A minibinder against a BLUF domain protein from Rhodospirillales

A phenylalanine, the first of an adjacent pair, stands on a helix near the C-terminus of the target, a Rhodospirillales protein containing a blue light sensing, FAD-binding BLUF domain. A 91-residue minibinder meets this stretch mainly with its third and fourth helices. Every structure and outcome described here is computed, and none is measured.

Target sequence: MLRCIGYVSDMVNIDNAKNDIANIIASAAAFNDKNNITGIMAYYDGCVLQIIEGESHVIGELYERIGKDSRHRDLVRIYDAEIERRSFDGWKMALVNIDDMPKEVRSSCINFMKNNLSNSPSRDDQYDEIKALIHGFSMNLVIDKFFSNQI

Starting binder: SYKEKMAELIKIAEEYAAKFAEATDEEVAELLAELFAELREKVKSFEEKEKKRMEELLDDLEHPSPLFDTAAEAAEFANNIVDLFERIKNQ

Structure prediction before any mutation:
């Protein structure tokens, strides 16, 4: 059974955040390759949004390990669902630049990172919004792949 | 020419964006399959190098497309494809 967890968190050392993010991406890619995990990470103003996909038990164990990582804090799980197929197949851990996204997707992502959706009326509304974010991220990865393969 | 072929792909995507705007949610899956079938048929006329690149793009676009199930979401997706094809054409 495939599972998707989305979470937001704050980087502890904002001054070193770009280097920490690069190191996290490199470690995550190696671990995710071994464990058949796919996903993305977005970074904005000291805040991280991450989406991970894989086998349910593996995702659960990874999420527990993420919660113990001292490079970030204030972890909030914003999405946790059974999925029928991957949204980020082929991406072990991609860093998404939210400035390249449509304005609506970028704003939604920042709102989750900044916890500005505290007055959301239900979990179902939040989950619908996360699914739209996932679609926007997936489109961006497809576009970036196409233009990176130009010759 | 390559630009003329891209313009034809754009026209197809625009036609389906309009179809999704008038469709019921139950019609979305069939209309998505039709959209990609028409795009793939047109891509057959591309030069071999560009044909391979465009076929891979269409496979990538169709693979994640089932994340949504409403006609409004499908229309937005088709408009995003229009924007992407415009960007490719104007390169």
């Amino acid at each position: 059974m495939l599972r998707c967890i989305g979470y937001v968190s704050d980087m502890v050392n904002i001054d070193n955040a770009k280097n920490d993010i690069a190191n996290i991406i490199a470690s995550a890619a190696a671990f995710n390759d071994k464990n058949n995990i796919t996903g993305i990470m977005a970074y904005y103003d000291g805040c991280v949004l991450q989406i991970i996909e894989g086998e349910s038990h593996v995702i659960g164990e990874l999420y527990e390990r993420i919660g113990k990582d001292s490079r970030h804090r204030d972890l909030v799980r914003i999405y946790d669902a059974e999925i029928e197929r991957r949204s980020f197949d082929g991406w072990k851990m991609a860093l998404v630049n939210i400035d390249d996204m449509p304005k609506e997707v970028r704003s939604s992502c920042i709102n989750f990172m900044k916890n500005n959706l505290s007055n959301s009326p239900s979990r179902d509304d939040q989950y619908d919004e996360i699914k739209a974010l996932i679609h926007g991220f997936s489109m961006n990865l497809v576009i970036d792949k196409f233009f990176s393969n130009q010759i | 020419s390559y630009k003329e072929k891209m313009a034809e792909l754009i026209k197809i995507a625009e036609e389906y964006a309009a179809k999704f705007a008038e469709a019921t949610d139950e019609e979305v899956a069939e209309l998505l399959a039709e959209l990609f079938a028409e795009l793939r048929e047109k891509v057959k006329s591309f030069e071999e190098k560009e044909k391979k690149r465009m076929e891979e793009l269409l496979d990538d676009l169709e693979h994640p497309s089932p994340l949504f199930d409403t006609a409004a979401e499908a229309a937005e997706f088709a408009n995003n494809i229009v924007d992407l094809f415009e960007r490719i054409k104007n390169q």

At the start, the target's Phe146 is surrounded by binder Arg53, Met54, Leu57 and Ile88, and its neighbour Phe147 by binder Leu84, Arg87, Ile88 and Gln91. The site continues along target Val142 and Met139 to His135. Each variant is made from the best design so far, the template, and compared with it.

What P66G + F68W does to predicted binding is leave it about as it is. Binder position 66 only grazes target Arg85, whether as proline or glycine, and tryptophan at loop position 68 rests on target His135 as phenylalanine does. The larger ring finds no new partner, and the template stays.

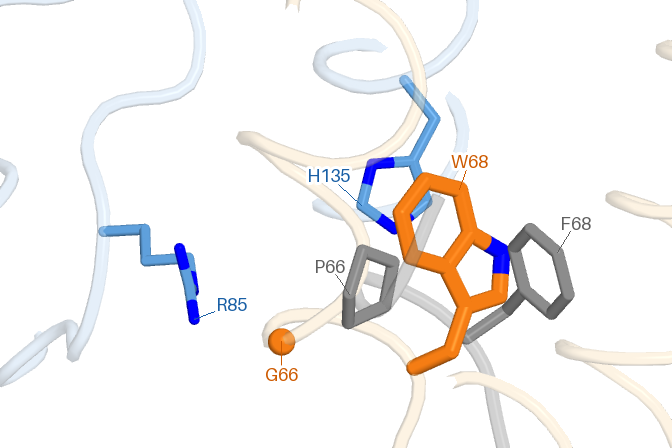
P66G and F68W beside target Arg85 and His135, with old side chains gray, new ones orange and target residues blue. Dashes in these pictures mark polar contacts in a single prediction; the discussion ignores those that don't recur across predictions.

For R53I + L61A, the computed call is far worse. In the template, binder Arg53 hydrogen-bonds to the backbone of target Phe146 and lies against that residue and Gln150, while binder Leu61 covers target Met139 and Val142. Isoleucine cannot make the hydrogen bond, and alanine has little surface to offer. Either loss could explain why the variant cannot be reliably placed on the target.

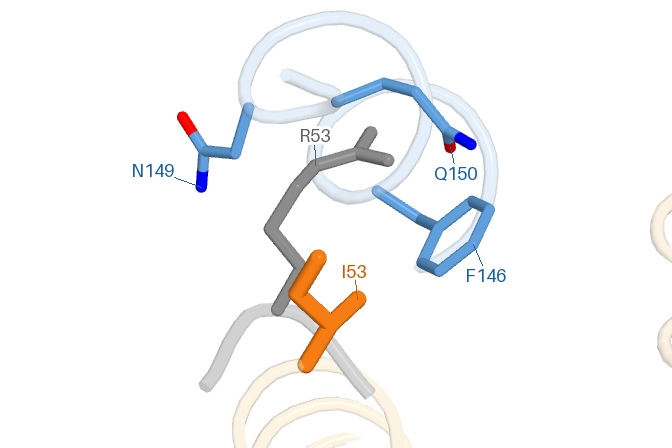
R53I beside target Phe146, Asn149 and Gln150.

Following R53V + R87F, the modelled complex shows greatly impaired binding. Both binder arginines flanking the target's phenylalanine pair are gone, Arg53 from Phe146 and Arg87 from Phe147, and no dependable arrangement emerges. Arginine offers a long nonpolar stem with a polar tip, a combination that neither replacement supplies.

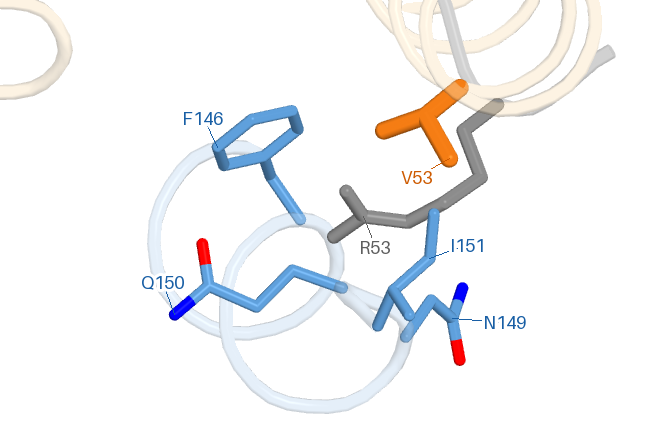
R53V with target Phe146, Asn149, Gln150 and Ile151.

Adding R53F + Q91L to the binder is expected to make binding much weaker. The substitutions remove the side chains behind two hydrogen bonds, from binder Arg53 to the target's Phe146 backbone and from binder Gln91 to target Gln150. The binding mode becomes uncertain, which suggests that hydrophobic bulk is a poor exchange for polar groups at this end of the site.

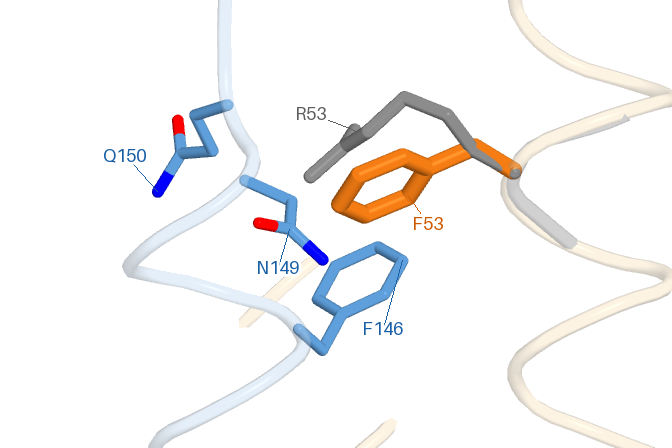
R53F laid onto the template's pose, near target Phe146, Asn149 and Gln150.

With L61I + R87Y, predicted binding worsens. Binder Tyr87 reaches target Ile143 as well as Phe147, and binder Pro64 and Leu84 pick up target Ser87 and Met139, respectively. However, Ile61 loses target Met139 and only brushes Val142, while binder Leu67 leaves target His135. Isoleucine branches closer to the backbone than leucine, and its poorer fit may outweigh the gains.

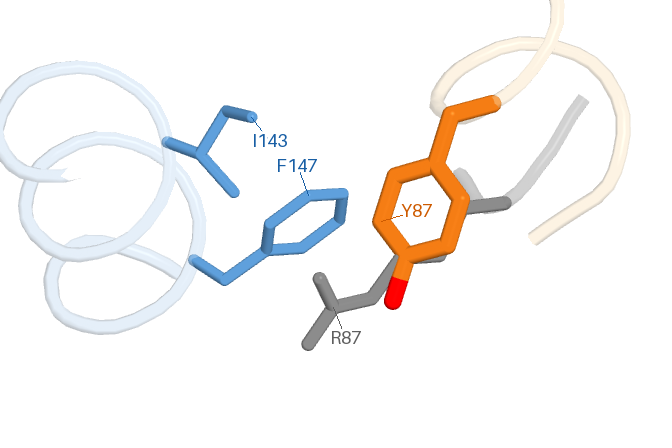
R87Y beside target Ile143 and Phe147.

What E56D + L67Y does to modelled binding is leave it roughly unchanged. The shorter Asp56 gives up the binder's salt bridge from that position to target Lys145, and Tyr67 finds no lasting partner where leucine lies against target Ile134 and His135. These contacts seem dispensable here, perhaps in part because binder Asp60 also pairs with the lysine. Neither substitution is kept.

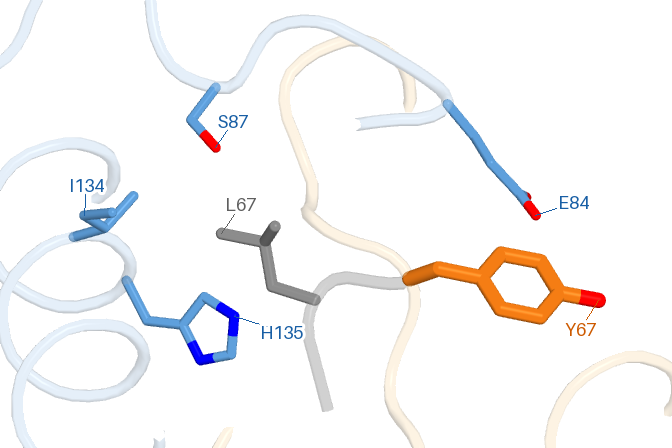
L67Y with target Glu84, Ser87, Ile134 and His135.

For K49R + I88Y, the predicted call is no real difference. Binder position 49, previously without a steady partner, now just reaches target Ile151. Tyr88 covers both target phenylalanines as isoleucine does, and binder Leu84 gains contact with target Phe146. There appears to be room for a ring at position 88, but no evident reward, and the template is retained.

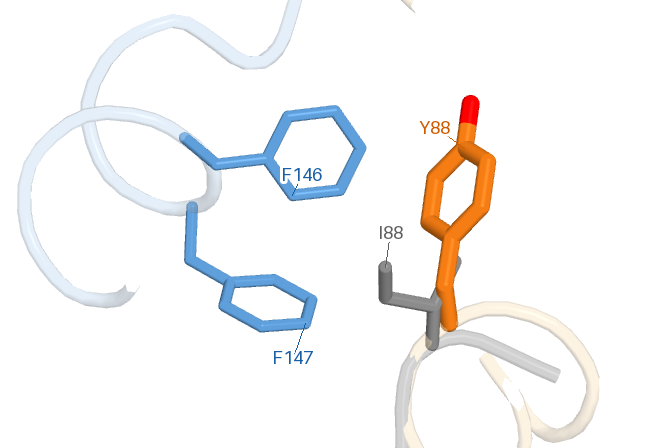
I88Y beside target Phe146 and Phe147.

Following R53E + D60Q, the computed complex shows impaired binding. Binder Glu53 cannot donate arginine's hydrogen bond and scarcely meets target Phe146 and Gln150. Binder Gln60 lies against target Val142 and Lys145 but has no charge for the salt bridge, and binder Leu67 slips off target His135. Either lost polar interaction could contribute to the decline.

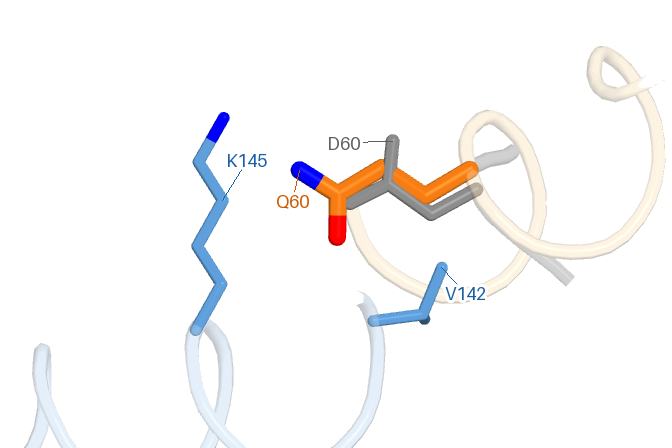
D60Q beside target Val142 and Lys145.

Adding I88K + Q91I is predicted to make binding far weaker. No trustworthy complex results, so the explanation rests on the old contacts. Lysine brings a charge to where binder Ile88 sits against target Phe146 and Phe147, and burying it would probably be costly. Isoleucine at binder position 91 also forfeits the hydrogen bond to target Gln150.

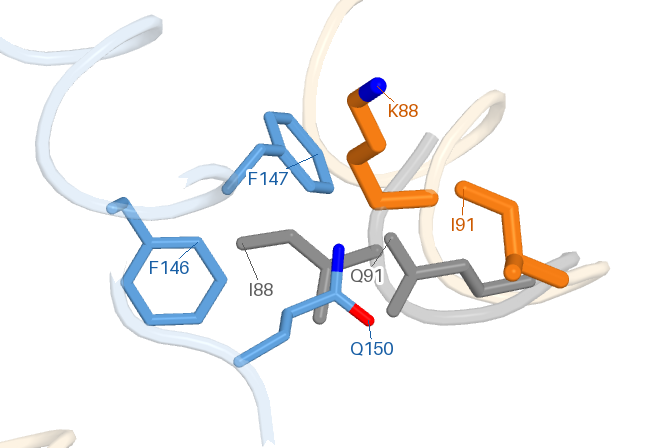
I88K and Q91I laid onto the template's pose, near target Phe146, Phe147 and Gln150.

With L57Q + L84E, computed binding worsens sharply. Binder Leu57 normally presses on target Phe146, and binder Leu84 on target Ile143 and Phe147. An amide and a carboxylate would have to shed water against side chains that offer no hydrogen bonds in return, a likely reason why the binder finds no settled position.

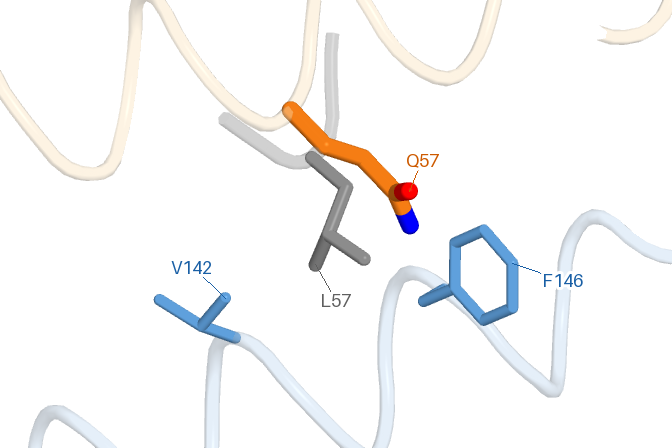
L57Q laid onto the template's pose, near target Val142 and Phe146.

What H63K + F68Y does to predicted binding is strengthen it. Binder His63 only skims the target loop at Arg85, Arg86 and Asp89, whereas Lys63 settles against the oppositely charged Asp89. Binder Tyr68 keeps the ring contact with target His135 and adds a hydrogen bond to its backbone. Nearby, binder Leu67 trades target Ile134 for Ser87 and forms a backbone hydrogen bond to target His135, against which binder Glu73 now rests in place of Phe77. The gain cannot be assigned to either substitution alone, and both pass into the new template.

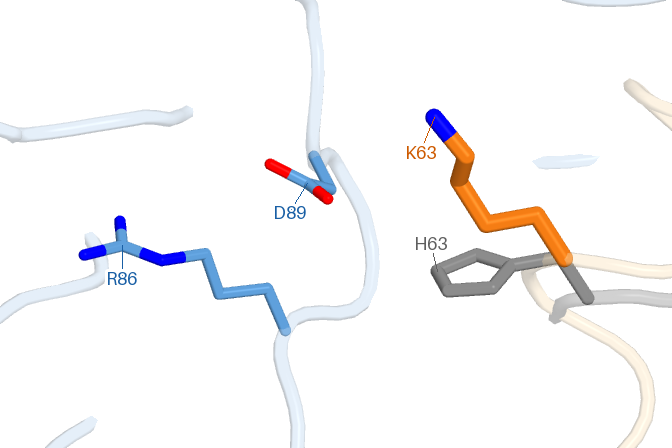
H63K beside target Arg86 and Asp89.

For N80S + R87F, the computed call is worse. Binder Asn80 lies on target Met139, which the shorter serine hardly reaches, while Phe87 keeps arginine's contact with target Phe147. Farther off, target His135 loses its hydrogen bonds with binder Leu67 and Tyr68 and its contact with Glu73. Changes on the fourth helix may therefore alter how the whole binder sits.

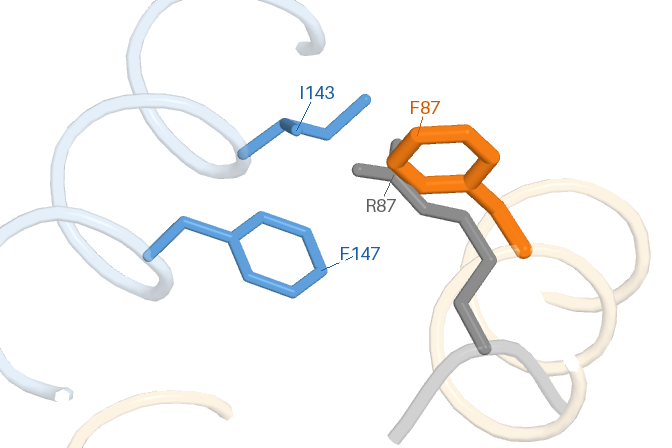
R87F beside target Ile143 and Phe147.

Following L57R + E73Y, the modelled complex shows severely impaired binding. Arginine puts a charge where binder Leu57 meets target Phe146, and tyrosine removes the carboxylate with which binder Glu73, lying against target His135, pairs with target Lys131. The variant has no well-defined placement. As with glutamine earlier, a polar group may be unwelcome at position 57, although neither case tests it alone.

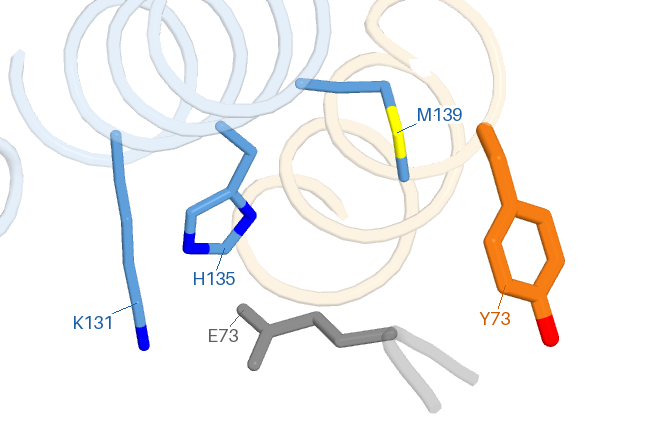
E73Y laid onto the template's pose, near target Lys131, His135 and Met139.

Adding P66D + R87V is expected to make binding weaker. Binder Asp66 keeps proline's contact with target Arg85 and adds a salt bridge, and Val87 still touches target Phe147. Yet target His135 again loses the hydrogen bond from binder Tyr68 and the contact with Glu73. The new charge pair apparently does not make up for what is lost, which may include the rigidity of proline or the reach of arginine.

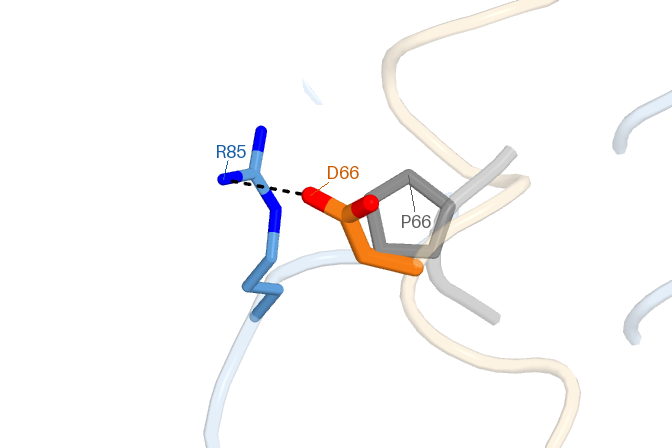
P66D beside target Arg85.

With Y68W + Q91F, predicted binding declines. Binder Trp68 still rests on target His135 and hydrogen-bonds to it, but tyrosine's bond to the backbone is gone. Binder Phe91 lies more fully on target Phe147 than glutamine does, while binder Leu84 loses that ring and binder Glu73 loses target His135. The larger side chains may be making their contacts at the expense of their neighbours.

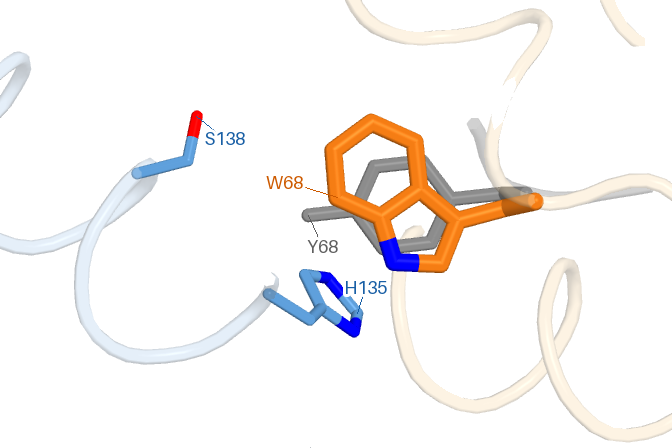
Y68W beside target His135 and Ser138.

For L61I + E73L, the modelled call is far worse. Isoleucine at binder position 61 again makes only glancing contact, here with target Met139 and Val142. Binder Leu73 stays against target His135 but cannot pair with Lys131, and binder Leu84 comes away from target Phe147. The repeated loosening at position 61 suggests that shape matters there as well as hydrophobicity, though the lost charge may share responsibility.

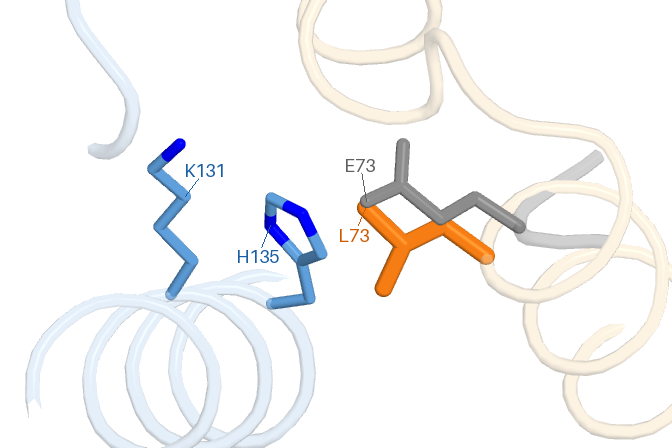
E73L beside target Lys131 and His135.

What P64I + D69E does to computed binding is strengthen it. On the binder's third helix, Pro64 barely reaches target Ser138, whereas Ile64 lies across Ser138, Met139 and Val142, extending the nonpolar patch beside binder Leu61. In the binder's loop, Glu69 grazes target Arg85, where aspartate has no steady contact. The contacts point to isoleucine as the likelier contributor, but the two are not tested separately, and both are kept.

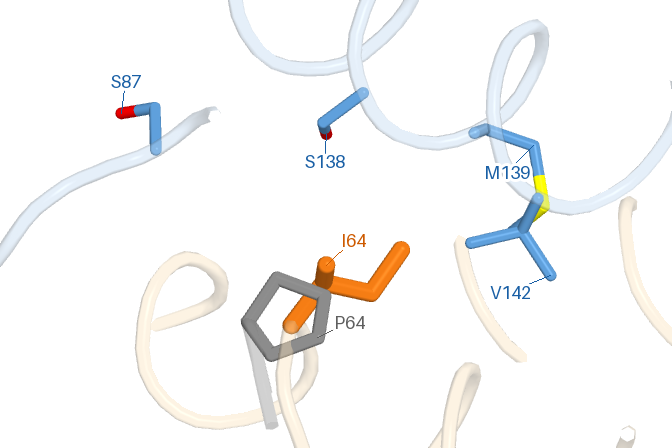
P64I with target Ser87, Ser138, Met139 and Val142.

The best design overall thus carries H63K + P64I + F68Y + D69E. It is predicted to bind far better than the starting binder, and its interface is modelled with confidence.

Final binder: SYKEKMAELIKIAEEYAAKFAEATDEEVAELLAELFAELREKVKSFEEKEKKRMEELLDDLEKISPLYETAAEAAEFANNIVDLFERIKNQ

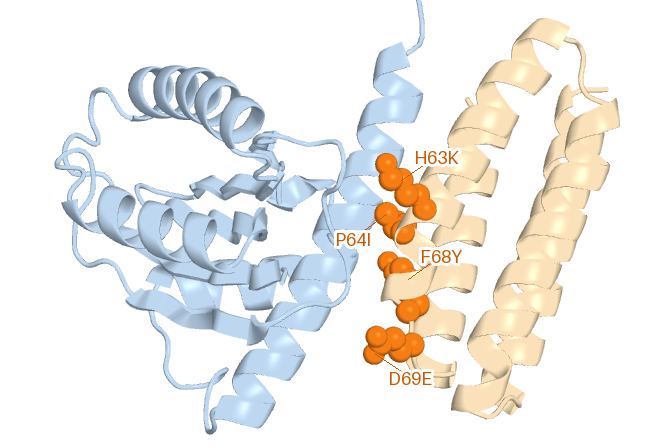
The whole final complex, with the target pale blue, the binder pale orange and the side chains changed by H63K + P64I + F68Y + D69E as orange spheres.

Because all substitutions come in pairs, the preferences of single positions remain inferences. The predictions favor a nonpolar enclosure for target Phe146 and Phe147, built from binder Met54, Leu57, Leu84 and Ile88, with tyrosine tolerated at 88. At its rim they favor binder Arg53, hydrogen-bonded to the target backbone, together with Arg87 and Gln91. Over target Met139 and Val142, they favor leucine at binder position 61 and isoleucine at 64. The preferred polar contacts join binder Tyr68 to the backbone of target His135, binder Lys63 to target Asp89, and binder Asp60 to target Lys145. Binder Glu73 is best left beside target His135, although its salt bridge to target Lys131 does not appear in the final complex.

The predictions disfavor variants that bring charged or strongly polar groups to binder positions 57, 84 or 88, shorten or rebranch Leu61, replace Arg53 or Arg87, or make positions 73 or 91 hydrophobic. They favor new contacts that extend the interface while preserving the fit around the target's phenylalanine pair and His135.